The surface of the Henriciella toxin CcdB covered by this binder consists mainly of strands bearing nonpolar side chains, bordered by loops that carry charged ones. The binder is a nanobody (VHH) of 119 residues, numbered sequentially along its chain, as is the target. All structures and outcomes described here come from computation, and none has been measured experimentally.

Target sequence: MDERFAVHEISDDPEQLIVLLQYPRVDTGPAVLVAPLLADKILRPIPPVTIDVVVRDKSFILATHQLSAFPKQLIGRRVGSLIDHEYDIQRALSRLFSGN

Starting design: QVQLVESGGGLVQAGGSLRLSCAASGSTVRYKPVGWYRQAPGKQRELVAAIYFADWTQYADSVKGRFTISRDNAKNTVYLQMNSLKPGDTAVYYCNLITPRLDGGSSYWGQGTQVTVSS

Predicted structure:
Amino acid sequence: MDERFAVHEISDDPEQLIVLLQYPRVDTGPAVLVAPLLADKILRPIPPVTIDVVVRDKSFILATHQLSAFPKQLIGRRVGSLIDHEYDIQRALSRLFSGN
Amino acid sequence: QVQLVESGGGLVQAGGSLRLSCAASGSTVRYKPVGWYRQAPGKQRELVAAIYFADWTQYADSVKGRFTISRDNAKNTVYLQMNSLKPGDTAVYYCNLITPRLDGGSSYWGQGTQVTVSS
């Protein structure tokens, strides 16, 4: 199963959602790369780095520039996936890391 | 049940400093966006500073280099350190916590703390 861009709660703060940006079969030890989902309107958009996304019919902003190496043990319940936004996410990461 | 209580406001001379505190209960500040906003009489409420996931911060242009937002996760409190205060910083300062939940998310505000900067 392709589990790329899975959306999870943080286990000790389930009100905050995170998105796994790292391919799940790449083993980097106790942490993985994630970015947060933010409520609409809280952050001034920085396209293509910020992405408008929908999870279970609710709108969020994915803030790829708020990238973090996040502890695996704090990744909580899976609530969705942003695979439908794969192109936009890859474009955002290309802008961040390559300037494209 | 989320409550935000601002404190630390007051009267200060231009060039002075204040530290505002936003103590939260009923929700944690560790990972969620918390912002400081201000509103002067007759003006719209404007963002002053915000702290986000992984301690990313954002500042209004008018306060960059003078104000610093931070948080203390053990005390569940967010701070705004305000240095080199100007009369134009006079406003009521509000703390805002946003919970971006799947069930609709919520925005919580404190009652505000007055900051008055005399010339």

Each design adds one or two binder mutations to the best design so far and is compared with it.

The first design is Arg30→Leu/Gln58→Glu. Arg30, in CDR1, forms a salt bridge with target Asp12, while Gln58, in CDR2, grazes target Ile42, Leu43 and Arg44. The binder bearing this pair is predicted to perform like the starting design, which is kept. Leu30 finds no steady partner and Glu58 remains peripheral, suggesting that the bridge to Asp12 is dispensable.

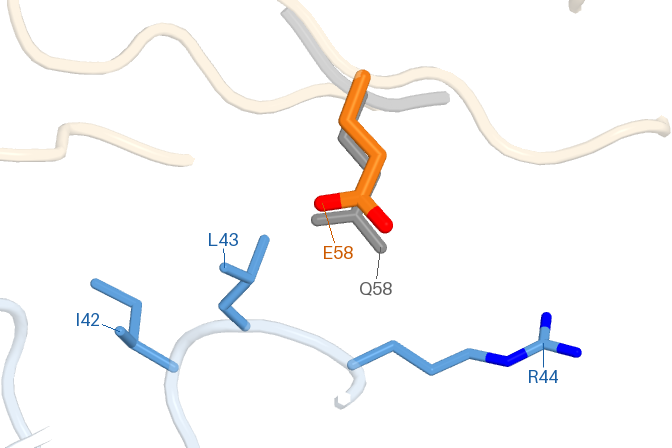
Gln58→Glu beside target Ile42, Leu43 and Arg44, with the old side chain gray, the new one orange and target residues blue. These views use one predicted model apiece and draw its polar contacts as dashes; the discussion ignores those that don't recur across predictions.

Lys32→Gln/Gly104→Pro replaces a CDR1 lysine that bridges target Asp13 and Glu15, and a CDR3 glycine that only brushes target Lys58. With both present, the hold on the target is expected to loosen greatly, and they are dropped. No reliable pose emerges. Glutamine lacks the charge to pair with the acidic loop, and proline restricts the backbone, so either could be responsible.

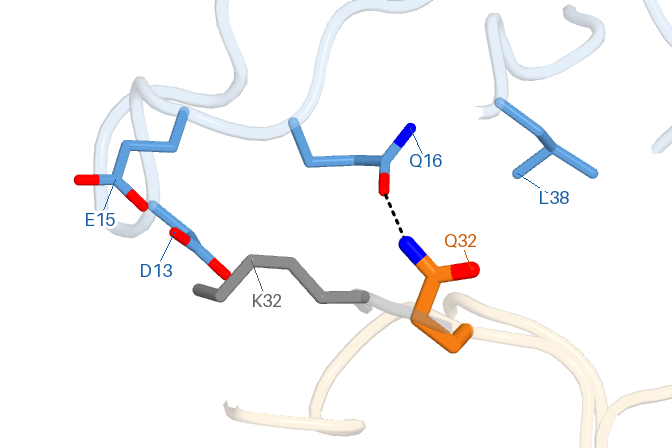
Lys32→Gln with target Asp13, Glu15, Gln16 and Leu38.

Tyr31→Asn removes a CDR1 ring that lies against target Ile10, Asp13, Gln16 and Phe70. The predicted binding outlook is strongly negative, and tyrosine stays. The model cannot place this binder with confidence. Small, polar asparagine probably fails to cover the nonpolar surface of Ile10 and Phe70.

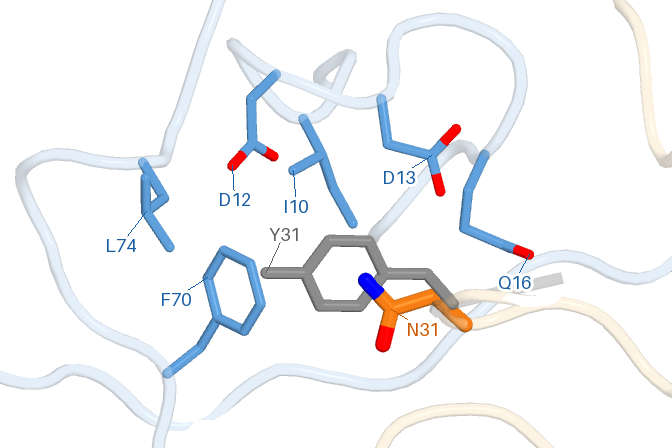
Tyr31→Asn with target Ile10, Asp12, Asp13, Gln16, Phe70 and Leu74.

Arg30→Lys/Trp56→Gln alters the partner of target Asp12 and a CDR2 tryptophan resting on target His65 and Gln66. In the model, this mutant looks like a large step backward and is set aside. Lys30 preserves the salt bridge. Gln56 hydrogen-bonds to the Gln66 backbone but leaves His65, and binder Tyr52 and Pro100 both lose target Leu38. Removal of the broad indole ring is the likelier cause, although it is not tested alone.

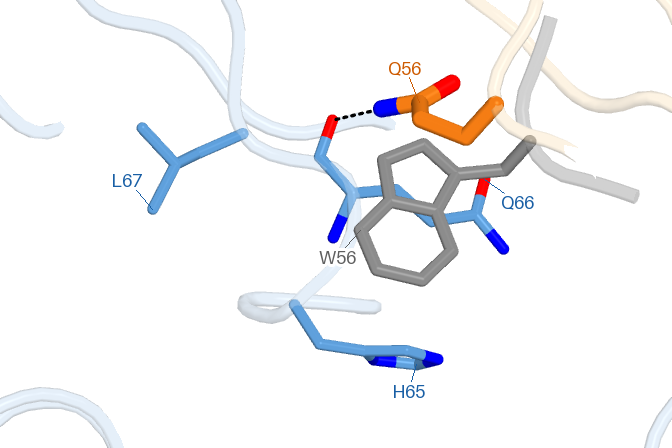
Trp56→Gln with target His65, Gln66 and Leu67.

Pro33→Leu changes a CDR1 residue that packs against target Ile42. The resulting binder is predicted to fall far below the starting design, which remains the best so far. Leu33 still meets Ile42, but binder Tyr52 loses that contact and Pro100 loses target Phe60. The branched side chain may unsettle the packing of its neighbors.

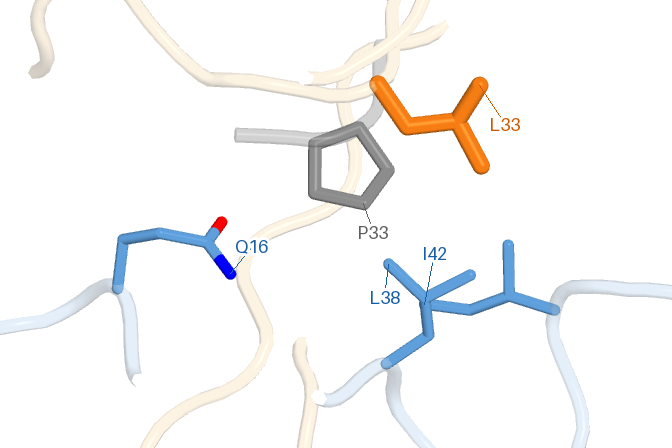
Pro33→Leu with target Gln16, Leu38 and Ile42.

Phe53→Leu/Leu102→Ile acts on two nonpolar patches. Phe53, in CDR2, contacts target Ile10, Ile18, Val34, Pro36, Ser68 and Phe70, and Leu102, in CDR3, contacts target Leu17, Val55, Arg56, Phe60 and Val79. Given this pair, the hold is predicted to tighten, and both mutations are carried forward. Ile102 keeps the same partners, whereas Leu53 retains only Pro36. Binder Tyr31 gains a hydrogen bond to target Asp12, and Lys32 packs against Asp13 and Glu15. A smaller residue at 53 may let CDR1 settle closer, but neither mutation can be credited individually.

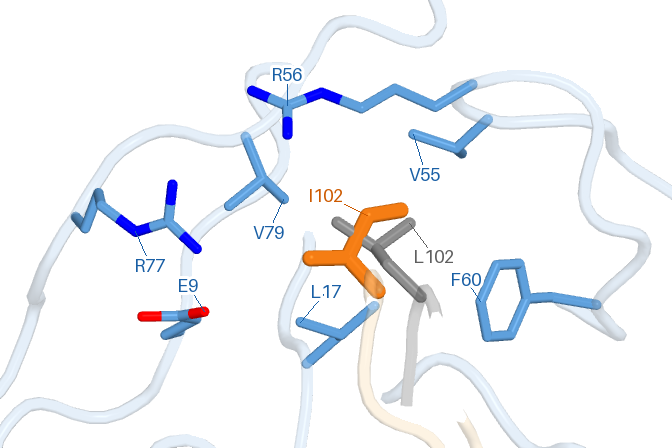
Leu102→Ile with target Leu17, Val55, Arg56, Phe60 and Val79.

Pro33→Ala/Ile102→Leu shrinks a proline that now only skims target Gln16 and Leu38, and restores leucine at the patch around target Leu17 and Val79. The computed outlook is negative, so neither is adopted. Ala33 has no steady contact, Leu102 reaches the same residues as isoleucine, and binder Lys32 loses its packing on target Asp13. These small shifts do not reveal which mutation matters.

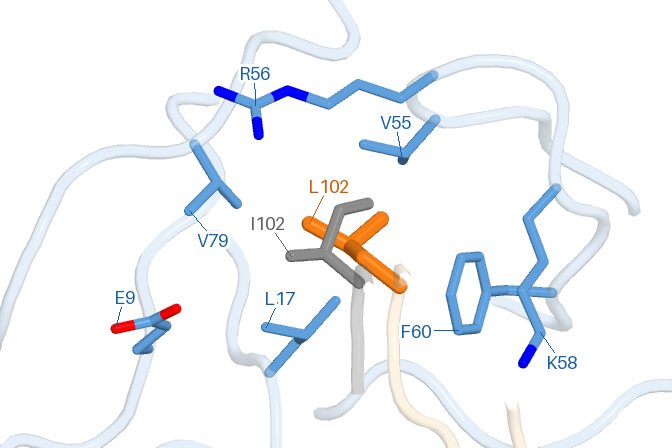
Ile102→Leu with target Leu17, Val55, Arg56, Phe60 and Val79.

Tyr31→Arg/Leu53→Phe exchanges the ring that covers target Ile10 and Phe70 and hydrogen-bonds to Asp12, together with the leucine on target Pro36. This mutant looks like a major setback in predicted binding and is discarded. Arg31 forms a salt bridge with Asp12 but gives up the ring's packing, and binder Thr28 loses its hydrogen bond to target Asp13. Phe53 regains much of its former patch. Together with Tyr31→Asn, the result suggests that polar contacts cannot replace the ring at 31.

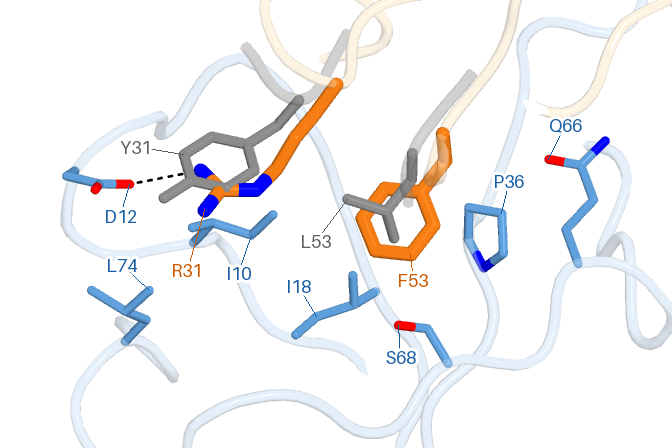
Tyr31→Arg/Leu53→Phe with target Ile10, Asp12, Ile18 and Pro36.

Pro100→Val replaces a CDR3 proline lying against target Gln16, Leu38 and Ala39. The binder bearing it is predicted to outperform the best design so far and takes its place. Val100 makes backbone-to-backbone hydrogen bonds with target Glu15 and Gln16, and packs on Leu17, Leu38, Ala39 and Phe60. Unlike proline, valine has an amide hydrogen to donate and favors an extended backbone, which probably helps CDR3 pair with this stretch of the target.

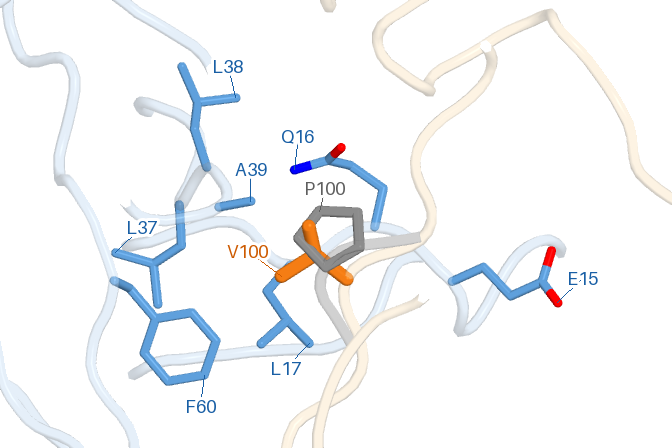
Pro100→Val with target Glu15, Gln16, Leu17, Leu38, Ala39 and Phe60.

Val100→Thr/Ile102→Ser places hydroxyl groups at that backbone-paired valine and at the isoleucine touching target Leu17, Val55, Arg56 and Val79. With these mutations, the modelled hold stays about level, and the best design so far is retained. Thr100 keeps the backbone bonds and adds one to target Leu17, while Ser102 hydrogen-bonds to Arg56. Threonine shares valine's branched shape, which may be enough to preserve the pairing.

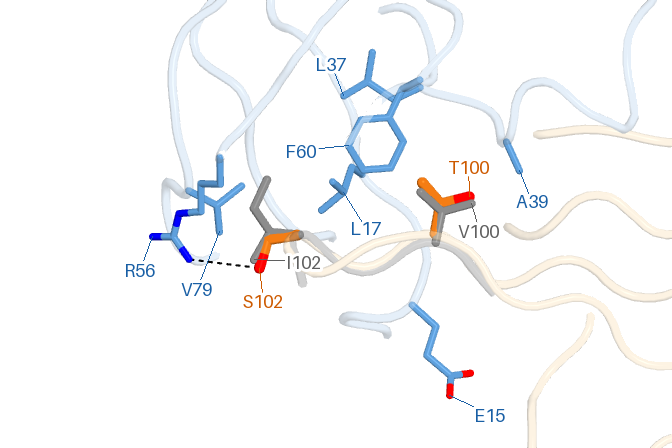
Val100→Thr/Ile102→Ser with target Glu15, Leu17, Leu37, Arg56, Phe60 and Val79.

Ile102→Ser alone next alters the same contact with target Leu17, Val55, Arg56 and Val79. Its predicted outlook is neutral, and isoleucine is kept. Serine still touches Val79 and hydrogen-bonds to Arg56, which may offset the lost nonpolar packing. Valine and threonine at 100 thus appear roughly interchangeable, at least alongside Ser102.

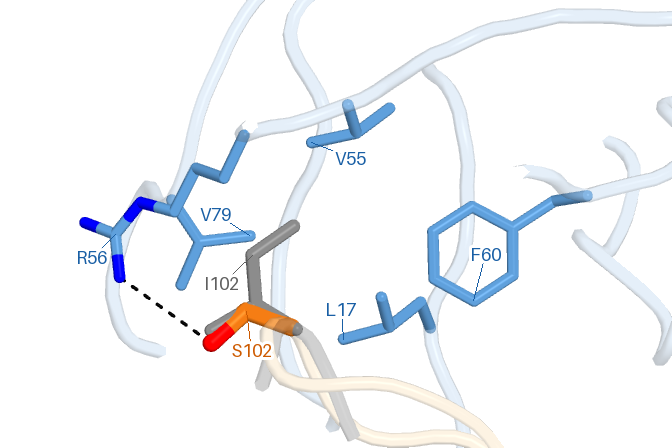
Ile102→Ser with target Leu17, Val55, Arg56, Phe60 and Val79.

Ile98→Asn makes polar a CDR3 residue that rests on target Ile42. In the computation, this mutant looks like an even trade and is not taken up. Asn98 maintains the contact, so this position seems not to require a hydrophobic side chain.

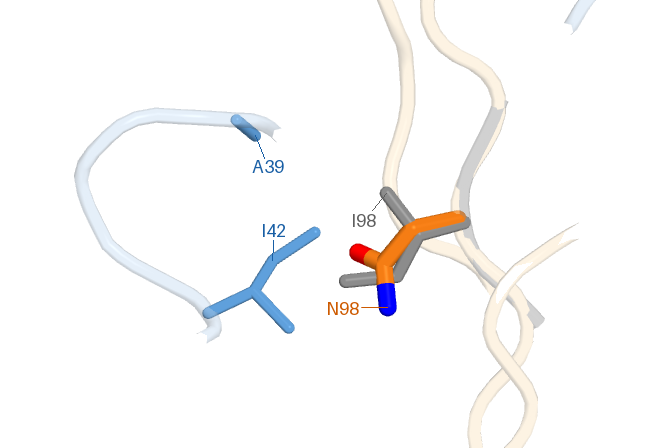
Ile98→Asn with target Ala39 and Ile42.

Thr28→Val/Arg101→Ser removes a CDR1 hydrogen bond to target Asp13 and a CDR3 arginine that lies on target Pro14 and Glu15, forming a salt bridge with the latter. This binder is predicted to perform far worse than the best design so far and is rejected. It has no dependable pose. Both mutations take partners away from the acidic loop, a plausible cause, though their shares are unknown.

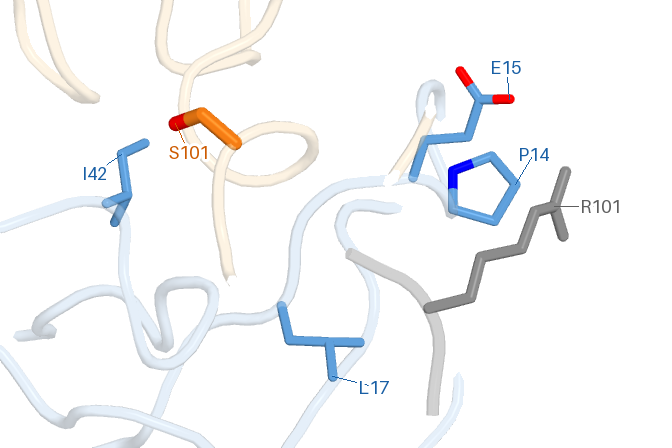
Arg101→Ser, laid onto the earlier design's pose, with target Pro14, Glu15, Leu17 and Ile42.

Thr28→Leu/Asp103→Trp again replaces the hydroxyl bonded to target Asp13, along with a CDR3 aspartate in marginal contact with target Lys58. With this pair, the hold is expected to weaken sharply, and it is not retained. The binder's placement is again uncertain. Both designs with a nonpolar residue at 28 fare poorly, hinting that the hydroxyl matters, but the bulky tryptophan could also be the cause here.

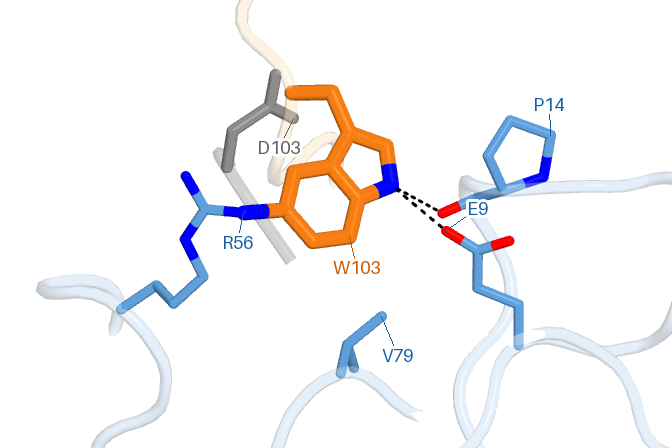
Asp103→Trp with target Glu9, Pro14, Arg56 and Val79.

Pro33→Glu/Tyr52→Phe changes the proline on target Ile42 and a CDR2 tyrosine contacting target Leu38, Ile42, Leu43 and Gln66. The predicted outlook is positive, and this becomes the best design so far. Glu33 forms a salt bridge with target Arg44, and Phe52 packs on Leu38, Arg44 and Gln66. Binder framework residues Tyr37 and Leu47 also meet Arg44. The target loop appears to shift so that its arginine gains both a countercharge and a surface to lie on, a benefit that can be assigned only to the pair.

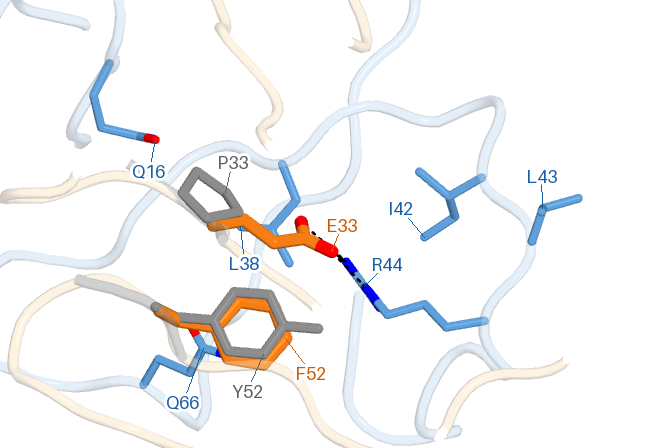
Pro33→Glu/Tyr52→Phe with target Leu38, Ile42, Leu43, Arg44 and Gln66.

Ser27→Tyr/Leu53→Trp enlarges a CDR1 serine hydrogen-bonded to target Glu15 and the leucine on target Pro36. This mutant looks like a step backward in modelled binding and is left behind. Trp53 spreads across target Ile10, Ile18, Val34 and Phe70 and hydrogen-bonds to Ser68 and the Gln66 backbone. However, Tyr27 merely packs on Glu15, binder Thr28 and Tyr31 lose their hydrogen bonds to the acidic loop, and Lys32 loses its bridge to Glu15. Either large ring may displace CDR1, at a cost the extra packing does not repay.

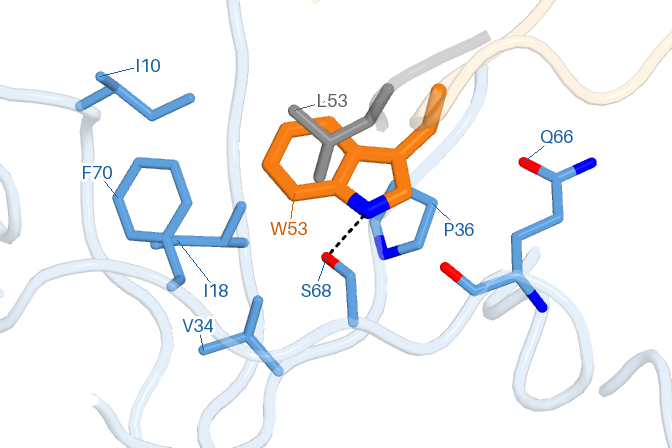
Leu53→Trp with target Ile10, Ile18, Val34, Pro36, Gln66, Ser68 and Phe70.

Phe52→Tyr/Ala54→Pro restores a hydroxyl to the ring on target Leu38, Arg44 and Gln66, and rigidifies a CDR2 position that scarcely reaches target Ser68. The binder bearing both is predicted to fall well short of the best design so far, which stands. Tyr52 hydrogen-bonds to Arg44 but leaves Leu38, and Pro54 packs on Ser68. Binder Tyr37 loses Arg44, Leu47 loses target Pro45, and Tyr31 loses its bond to Asp12. The hydroxyl may reposition the arginine, or the proline may distort CDR2.

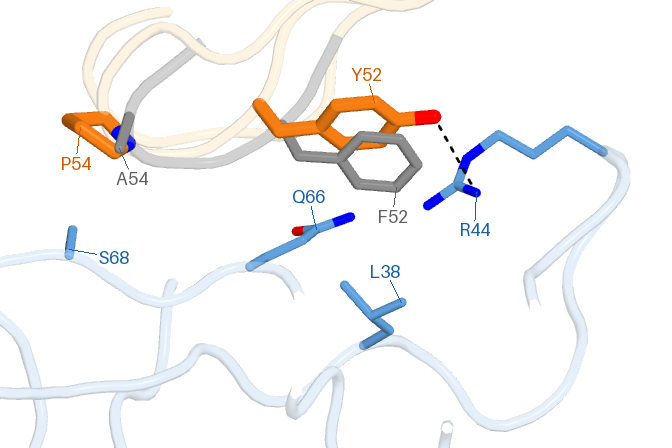
Phe52→Tyr/Ala54→Pro with target Leu38, Arg44, Gln66 and Ser68.

The best design overall carries Pro33→Glu/Tyr52→Phe/Phe53→Leu/Pro100→Val/Leu102→Ile. It is predicted to bind far better than the starting design, with a confidently modelled interface.

Final design: QVQLVESGGGLVQAGGSLRLSCAASGSTVRYKEVGWYRQAPGKQRELVAAIFLADWTQYADSVKGRFTISRDNAKNTVYLQMNSLKPGDTAVYYCNLITVRIDGGSSYWGQGTQVTVSS

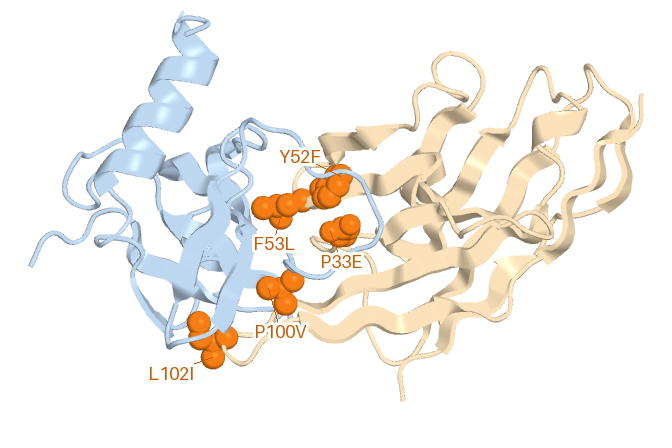
The whole final complex, with the target pale blue, the binder pale orange and side chains that differ from the start as orange spheres.

For this target, the predictions favor a binder that meets the acidic loop at Asp12 to Glu15 with hydroxyl groups at Ser27 and Thr28 and positive charges at Lys32 and Arg101, although these are changed only in pairs with other positions. The clearest individual preferences are tyrosine at 31, covering target Ile10 and Phe70, and valine or a similarly shaped residue at 100, pairing with the backbone of target Glu15 and Gln16. Glu33 with Phe52 suits target Arg44, supported by binder Tyr37 and Leu47. The favored design also keeps Trp56 over target His65 and Gln66, and a modest leucine at 53. Binder positions 30, 58, 98 and 102 appear more tolerant.

The predictions argue against stripping partners from the acidic loop, replacing the rings at 31 or 56 with polar side chains, and placing leucine at 33 or proline at 100. Prolines at 54 and 104 and large rings at 27, 53 and 103 warrant caution, on evidence from double mutants only. Additional contacts appear to offer little when they come at the expense of the polar network around CDR1.